Engineer: The target is a Rha family transcriptional regulator from Acetobacter, possibly a single domain of it: MSVACSIIDGLGGTRPAAKQFGLPPSTVQSWKKSGFIPVTRILLVEKITGIPREELRPDLFSRTTQETQG

The starting minibinder is: SEEEYDKIIEKIADKFAEVDKNLEDKDKLAKAFESLLDKLDKVNSIEIIKRAFKKIADKSKLLKKIVKKFESMDSLGIVKIVDTIQSLINLLSQ

Analyst: Every structure and binding effect here is a computed estimate, with no experimental test behind it.

Engineer: What happens with L40G and D41L in the binder's helix 2?

Analyst: Predicted binding is weaker. Binder D41 originally packs against target P38 and T40 and hydrogen-bonds to T40, while L40 grazes target V39. Leucine's side chain cannot make those bonds, and glycine may loosen the helix, but the mutant has no reliable pose to check this against.

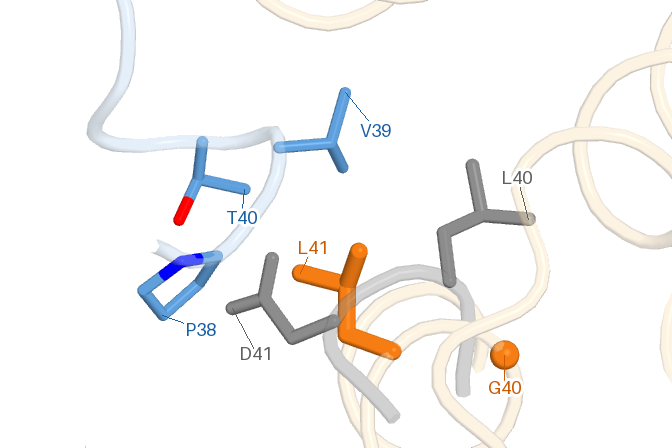
D41L and L40G are overlaid on the earlier pose near target P38, V39 and T40, with old side chains gray, new ones orange and target residues blue. Each close-up shows one of several predicted models, with close polar atoms joined by dashes; the description keeps to bonds found in a majority of the models.

Engineer: And L29E with V82G?

Analyst: Predicted binding is much stronger, making this the best design so far. Position 29, in helix 2, has no steady target contact either way. In helix 5, V82 rests on target V39 and T40, whereas glycine only brushes T40. The binder shifts: its D41 leaves T40 to hydrogen-bond with target W31, and its L37 and D38 gain packing and a salt bridge, respectively, with target R41. Removing bulk may permit this seating, though neither swap appears alone.

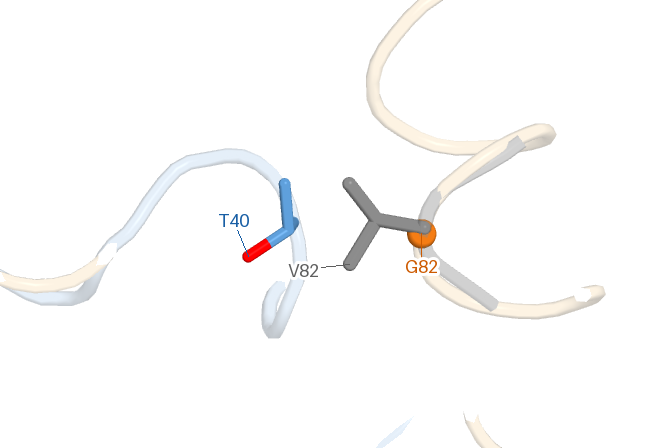
V82G is shown beside target T40, with the old binder overlaid on the new pose.

Engineer: Keeping those, what about N44D and F53M?

Analyst: They are predicted to diminish binding sharply. Loop residue N44 hydrogen-bonds to target R57. Aspartate makes that a salt bridge but also sits near the target's negative D59, so repulsion may offset the gain. M53 in helix 3 loses a light touch on target T40, and the binder's D38 salt bridge and its bond to target W31 disappear.

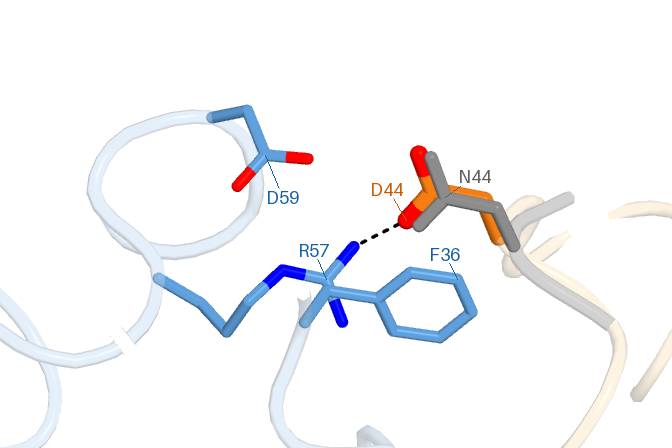
N44D is shown with target F36, R57 and D59.

Engineer: How do L37I, K42Q and I49L fare?

Analyst: Predicted binding is far weaker. Binder L37 packs against target T40 and R41, but isoleucine, branching nearer the backbone, reaches only T40. Q42 loses slight contact with target F36, and L49 settles on target L60. The pose moves, and both salt bridges to target R41 break, plausibly a major cost.

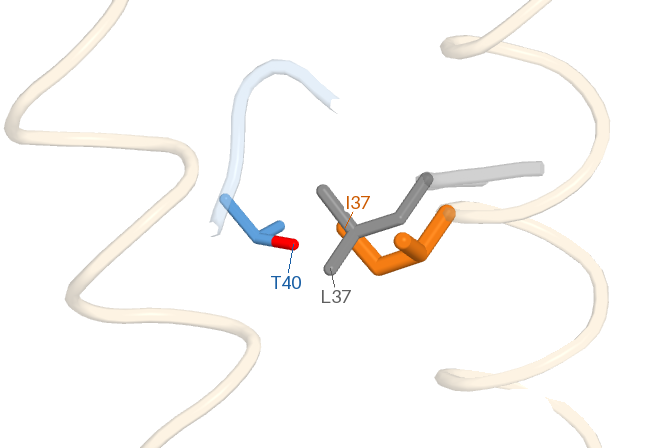
L37I appears beside target T40, with the old binder overlaid on the new pose.

Engineer: Suppose L37I comes with F53L and V79L.

Analyst: That mutant is predicted to be very harmful. This time I37 keeps both target contacts, while L53 no longer brushes target T40. In helix 5, the larger L79 trades target V39 for R53, retaining I42, L43 and F61. Its bulk may displace helix 2, since binder D38 loses its salt bridge and D41 swings from target W31 to T40.

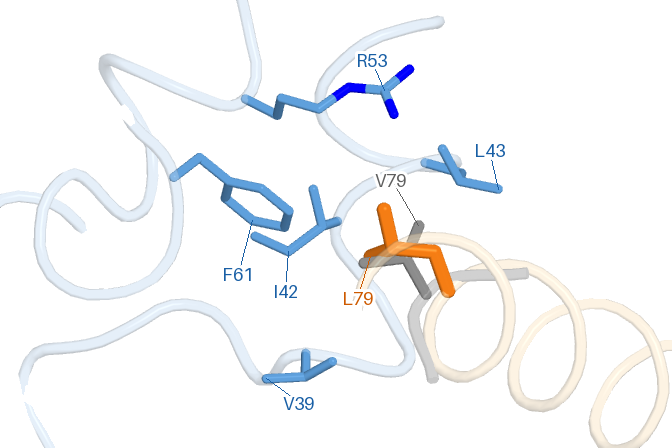
V79L is shown among target V39, I42, L43, R53 and F61.

Engineer: What about S75A and V79A, both in helix 5?

Analyst: These are predicted to boost binding, and they join the best design so far. Binder A75 gives up serine's hydrogen bond to the target L60 backbone and packs against L60 and F61. A79 touches only target V39 and L43, and binder Q86 gains packing on target L23. Small nonpolar side chains may let the helix nestle against this hydrophobic patch, outweighing the loss of the binder's D38 salt bridge.

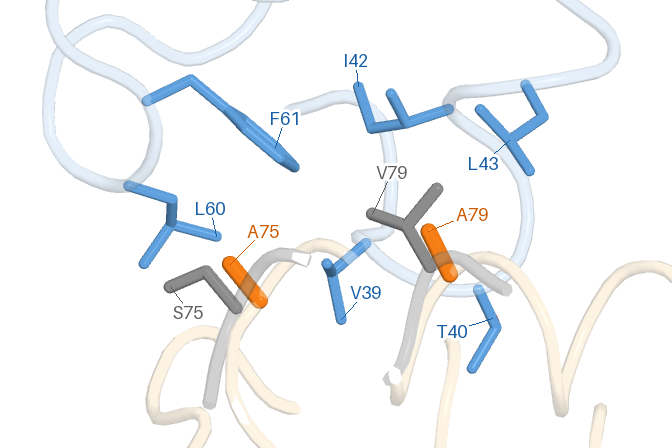
V79A and S75A are shown with target V39, T40, I42, L43, L60 and F61.

Engineer: What do D41E and L76H do to that design?

Analyst: They make predicted binding much weaker. Binder E41 keeps the salt bridge to target R41 but loses the hydrogen bond to W31, perhaps because the longer chain fits less neatly. H76 in helix 5 gains a hydrogen bond to target R53, yet binder L37 and Q86 lose their packing on target R41 and L23, respectively.

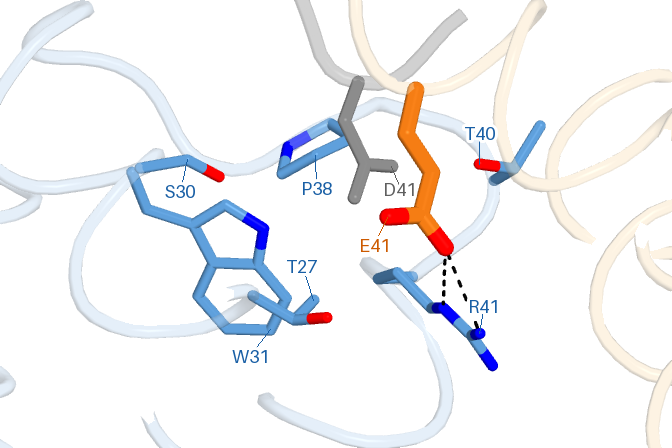
D41E is shown among target T27, S30, W31, P38, T40 and R41.

Engineer: And L40P, K42M and Q86M?

Analyst: Together they are predicted to diminish binding greatly. Binder L40 and K42 only graze the target, but proline tends to disrupt a helix. Methionine also lacks the amide with which Q86 hydrogen-bonds to target R41. No dependable pose emerges, so both explanations are tentative.

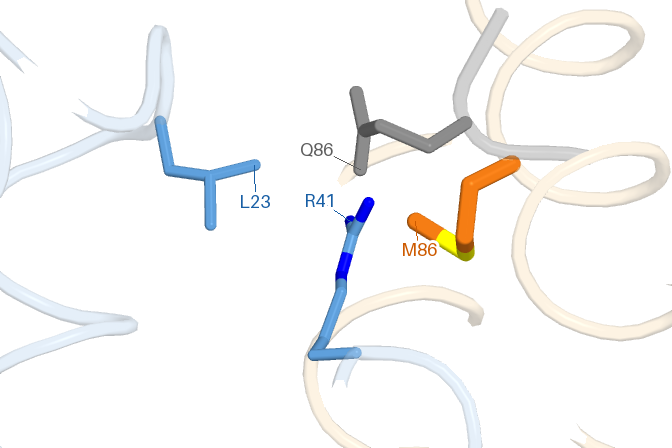
Q86M is shown with target L23 and R41.

Engineer: How does D41E do alongside Q86L?

Analyst: Predicted binding drops steeply. Binder E41 again keeps its salt bridge and misses target W31. L86 packs against target R41 but gives up glutamine's hydrogen bond to it and the contact with L23. That suggests nonpolar packing is a poor substitute here, though the swaps' effects cannot be separated.

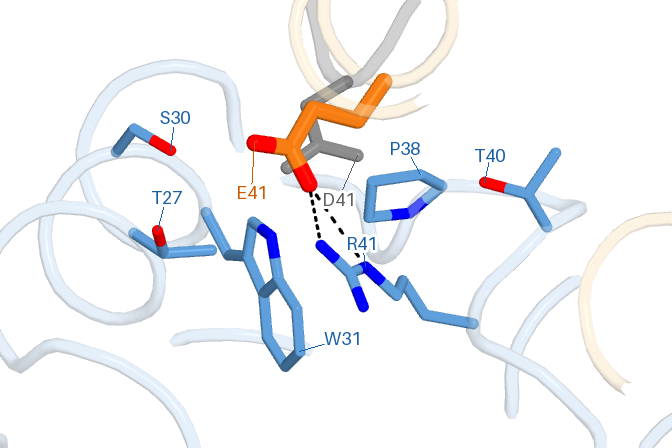
D41E appears with target T27, S30, W31, P38, T40 and R41.

Engineer: What about V43Q and L88E?

Analyst: They are predicted to be harmless but no help, so the best design so far stays. Binder loop position 43 skims target F36 either way, and position 88 in helix 5 has no steady contact. A few contacts elsewhere vanish, including the bond to target W31, so losing that bond is not always costly.

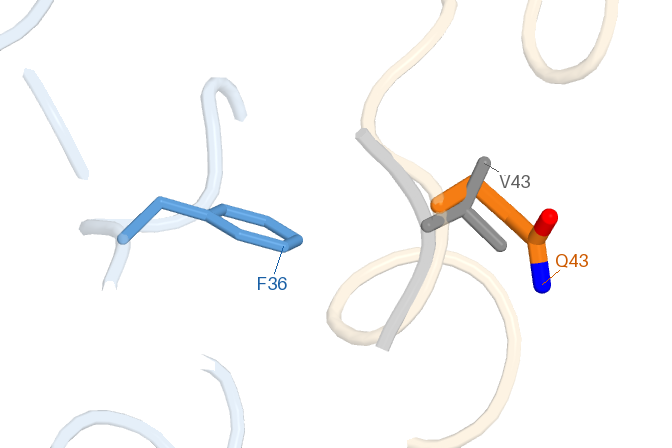
V43Q is shown beside target F36.

Engineer: And D25N, F33M and E71P?

Analyst: Predicted binding is stronger, and all three enter the best design so far. Binder positions 25 and 71 lie in loops and 33 in helix 2, none steadily touching the target before or after. Elsewhere, binder D38 regains its salt bridge to target R41 and hydrogen-bonds to T27, while D41 adds packing on R41. The swaps may subtly reposition helix 2, but their own contacts do not explain the gain.

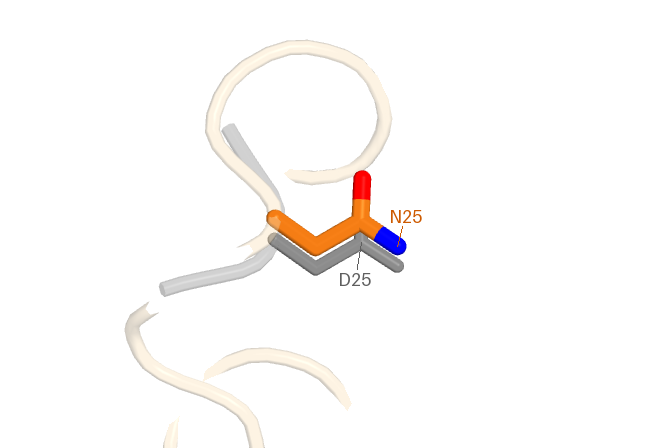
D25N is shown, with no target residue near enough to draw.

Engineer: From there, what do D38G, D41F and Q86A give?

Analyst: Much weaker predicted binding. Binder G38 loses target T27 and R41, F41 merely packs on T40, and A86 hardly reaches R41. Both acidic partners and the hydrogen-bonding amide are stripped from that positively charged arginine at once, which probably explains the drop.

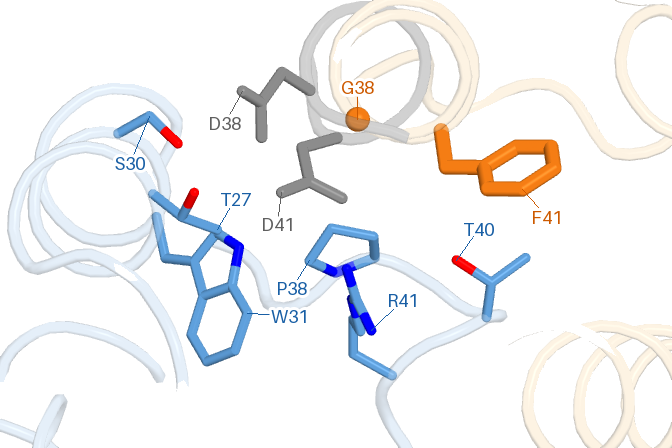
D41F and D38G are shown with target T27, S30, W31, P38, T40 and R41.

Engineer: How about D41Q, A79N and Q86V?

Analyst: The combination is predicted to be highly harmful. Binder Q41 lacks the charge for a salt bridge to target R41, and valine cannot replace the Q86 hydrogen bond. N79 puts a larger, polar group where alanine meets target V39 and L43. These are chemical inferences, as the mutant's pose is uncertain.

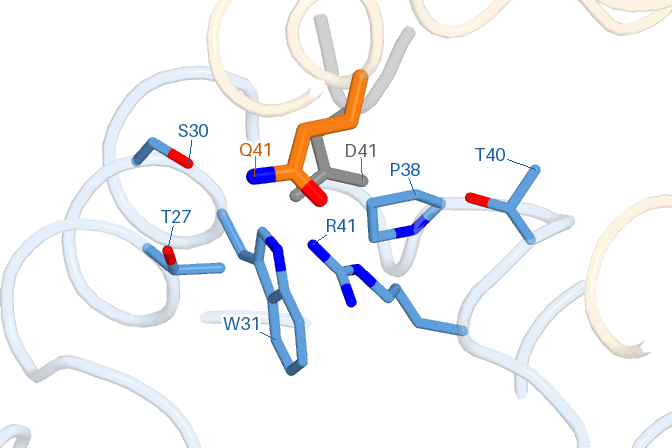
D41Q is overlaid on the earlier pose among target T27, S30, W31, P38, T40 and R41.

Engineer: What happens with F53L and K80L?

Analyst: They are predicted to diminish binding. In helix 5, L80 packs on target L43 just as lysine does, while L53 loses its faint contact with target T40. Binder D38 lets go of target T27 and R41, and D41 switches from W31 to T40. That switch accompanies every F53 replacement, hinting that the ring helps position helix 2.

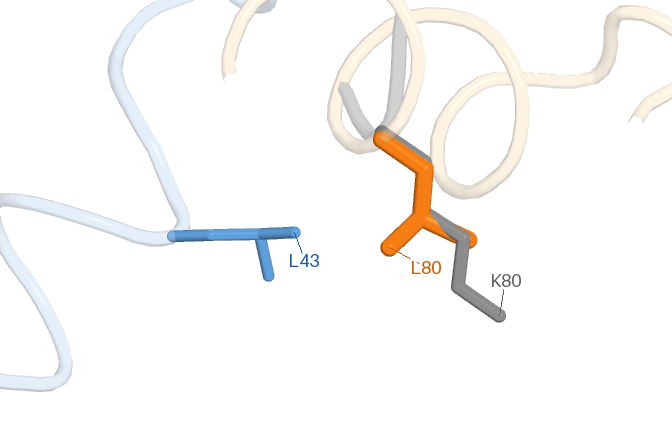
K80L is shown beside target L43.

Engineer: And N22D, S72T and S93A?

Analyst: Predicted binding is essentially unchanged, so they are not kept. The binder's loop positions 22 and 72 and helix 5 position 93 make no steady target contact with either side chain, which fits their tolerance of mild swaps.

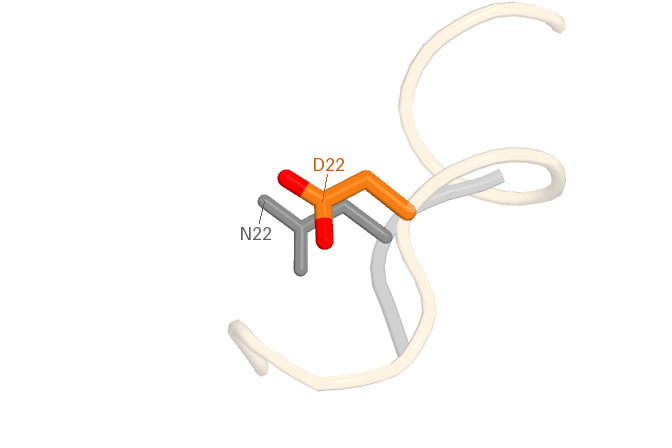
N22D is shown, with no target residue close enough to include.

Engineer: What about D41E paired with I49L?

Analyst: Predicted binding is far weaker. Position 49 in helix 3 just grazes target V39 either way. Binder E41 keeps both the target W31 bond and the R41 salt bridge, but packs against neither residue. Binder D38 loses target T27 and R41, and Q86 loses L23. Glutamate's extra length may disturb the whole cluster.

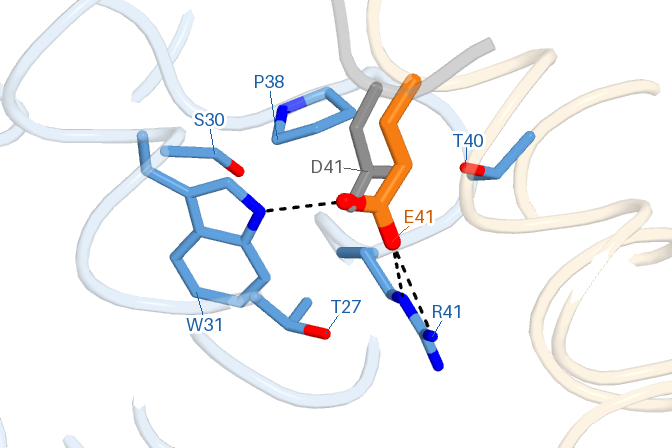
D41E is drawn with target T27, S30, W31, P38, T40 and R41.

Engineer: Which design comes out best overall?

Analyst: The one carrying D25N, L29E, F33M, E71P, S75A, V79A and V82G. Its predicted binding is much stronger than the starting design's, with a confidently modeled interface: SEEEYDKIIEKIADKFAEVDKNLENKDKEAKAMESLLDKLDKVNSIEIIKRAFKKIADKSKLLKKIVKKFPSMDALGIAKIGDTIQSLINLLSQ

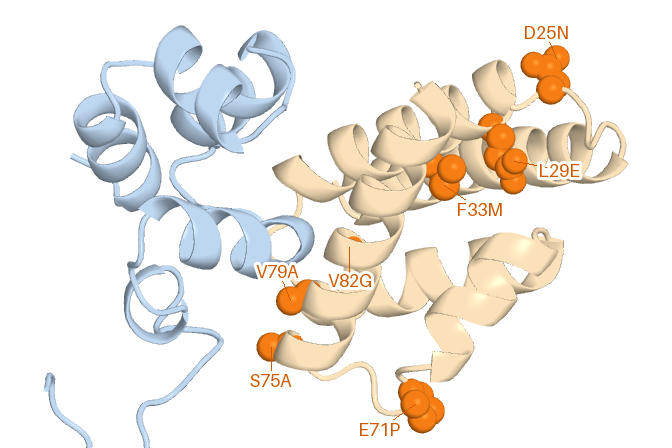
The final complex shows the target in pale blue, the binder in pale orange and side chains changed from the start as orange spheres.

Engineer: So what does this target want from a binder?

Analyst: The predictions favor surrounding target R41 with short acids at binder 38 and 41, leucine at 37 and glutamine at 86. Those acids also hydrogen-bond to target T27 and W31. A neutral N44 meets target F36 and R57.

The target's hydrophobic V39, L43, L60 and F61 are covered by binder I46, A75, L76, I78 and A79, with K80 and D83 also resting on L43. Small residues are favored in helix 5: alanine at 75 and 79, and glycine at 82.

The predictions argue against replacing binder D41, even with glutamate, or changing L37, F53 or Q86. They also disfavor enlarging position 79, putting an acid near target D59, and placing proline or glycine at binder 40. Every mutant combines swaps, so each preference remains an inference.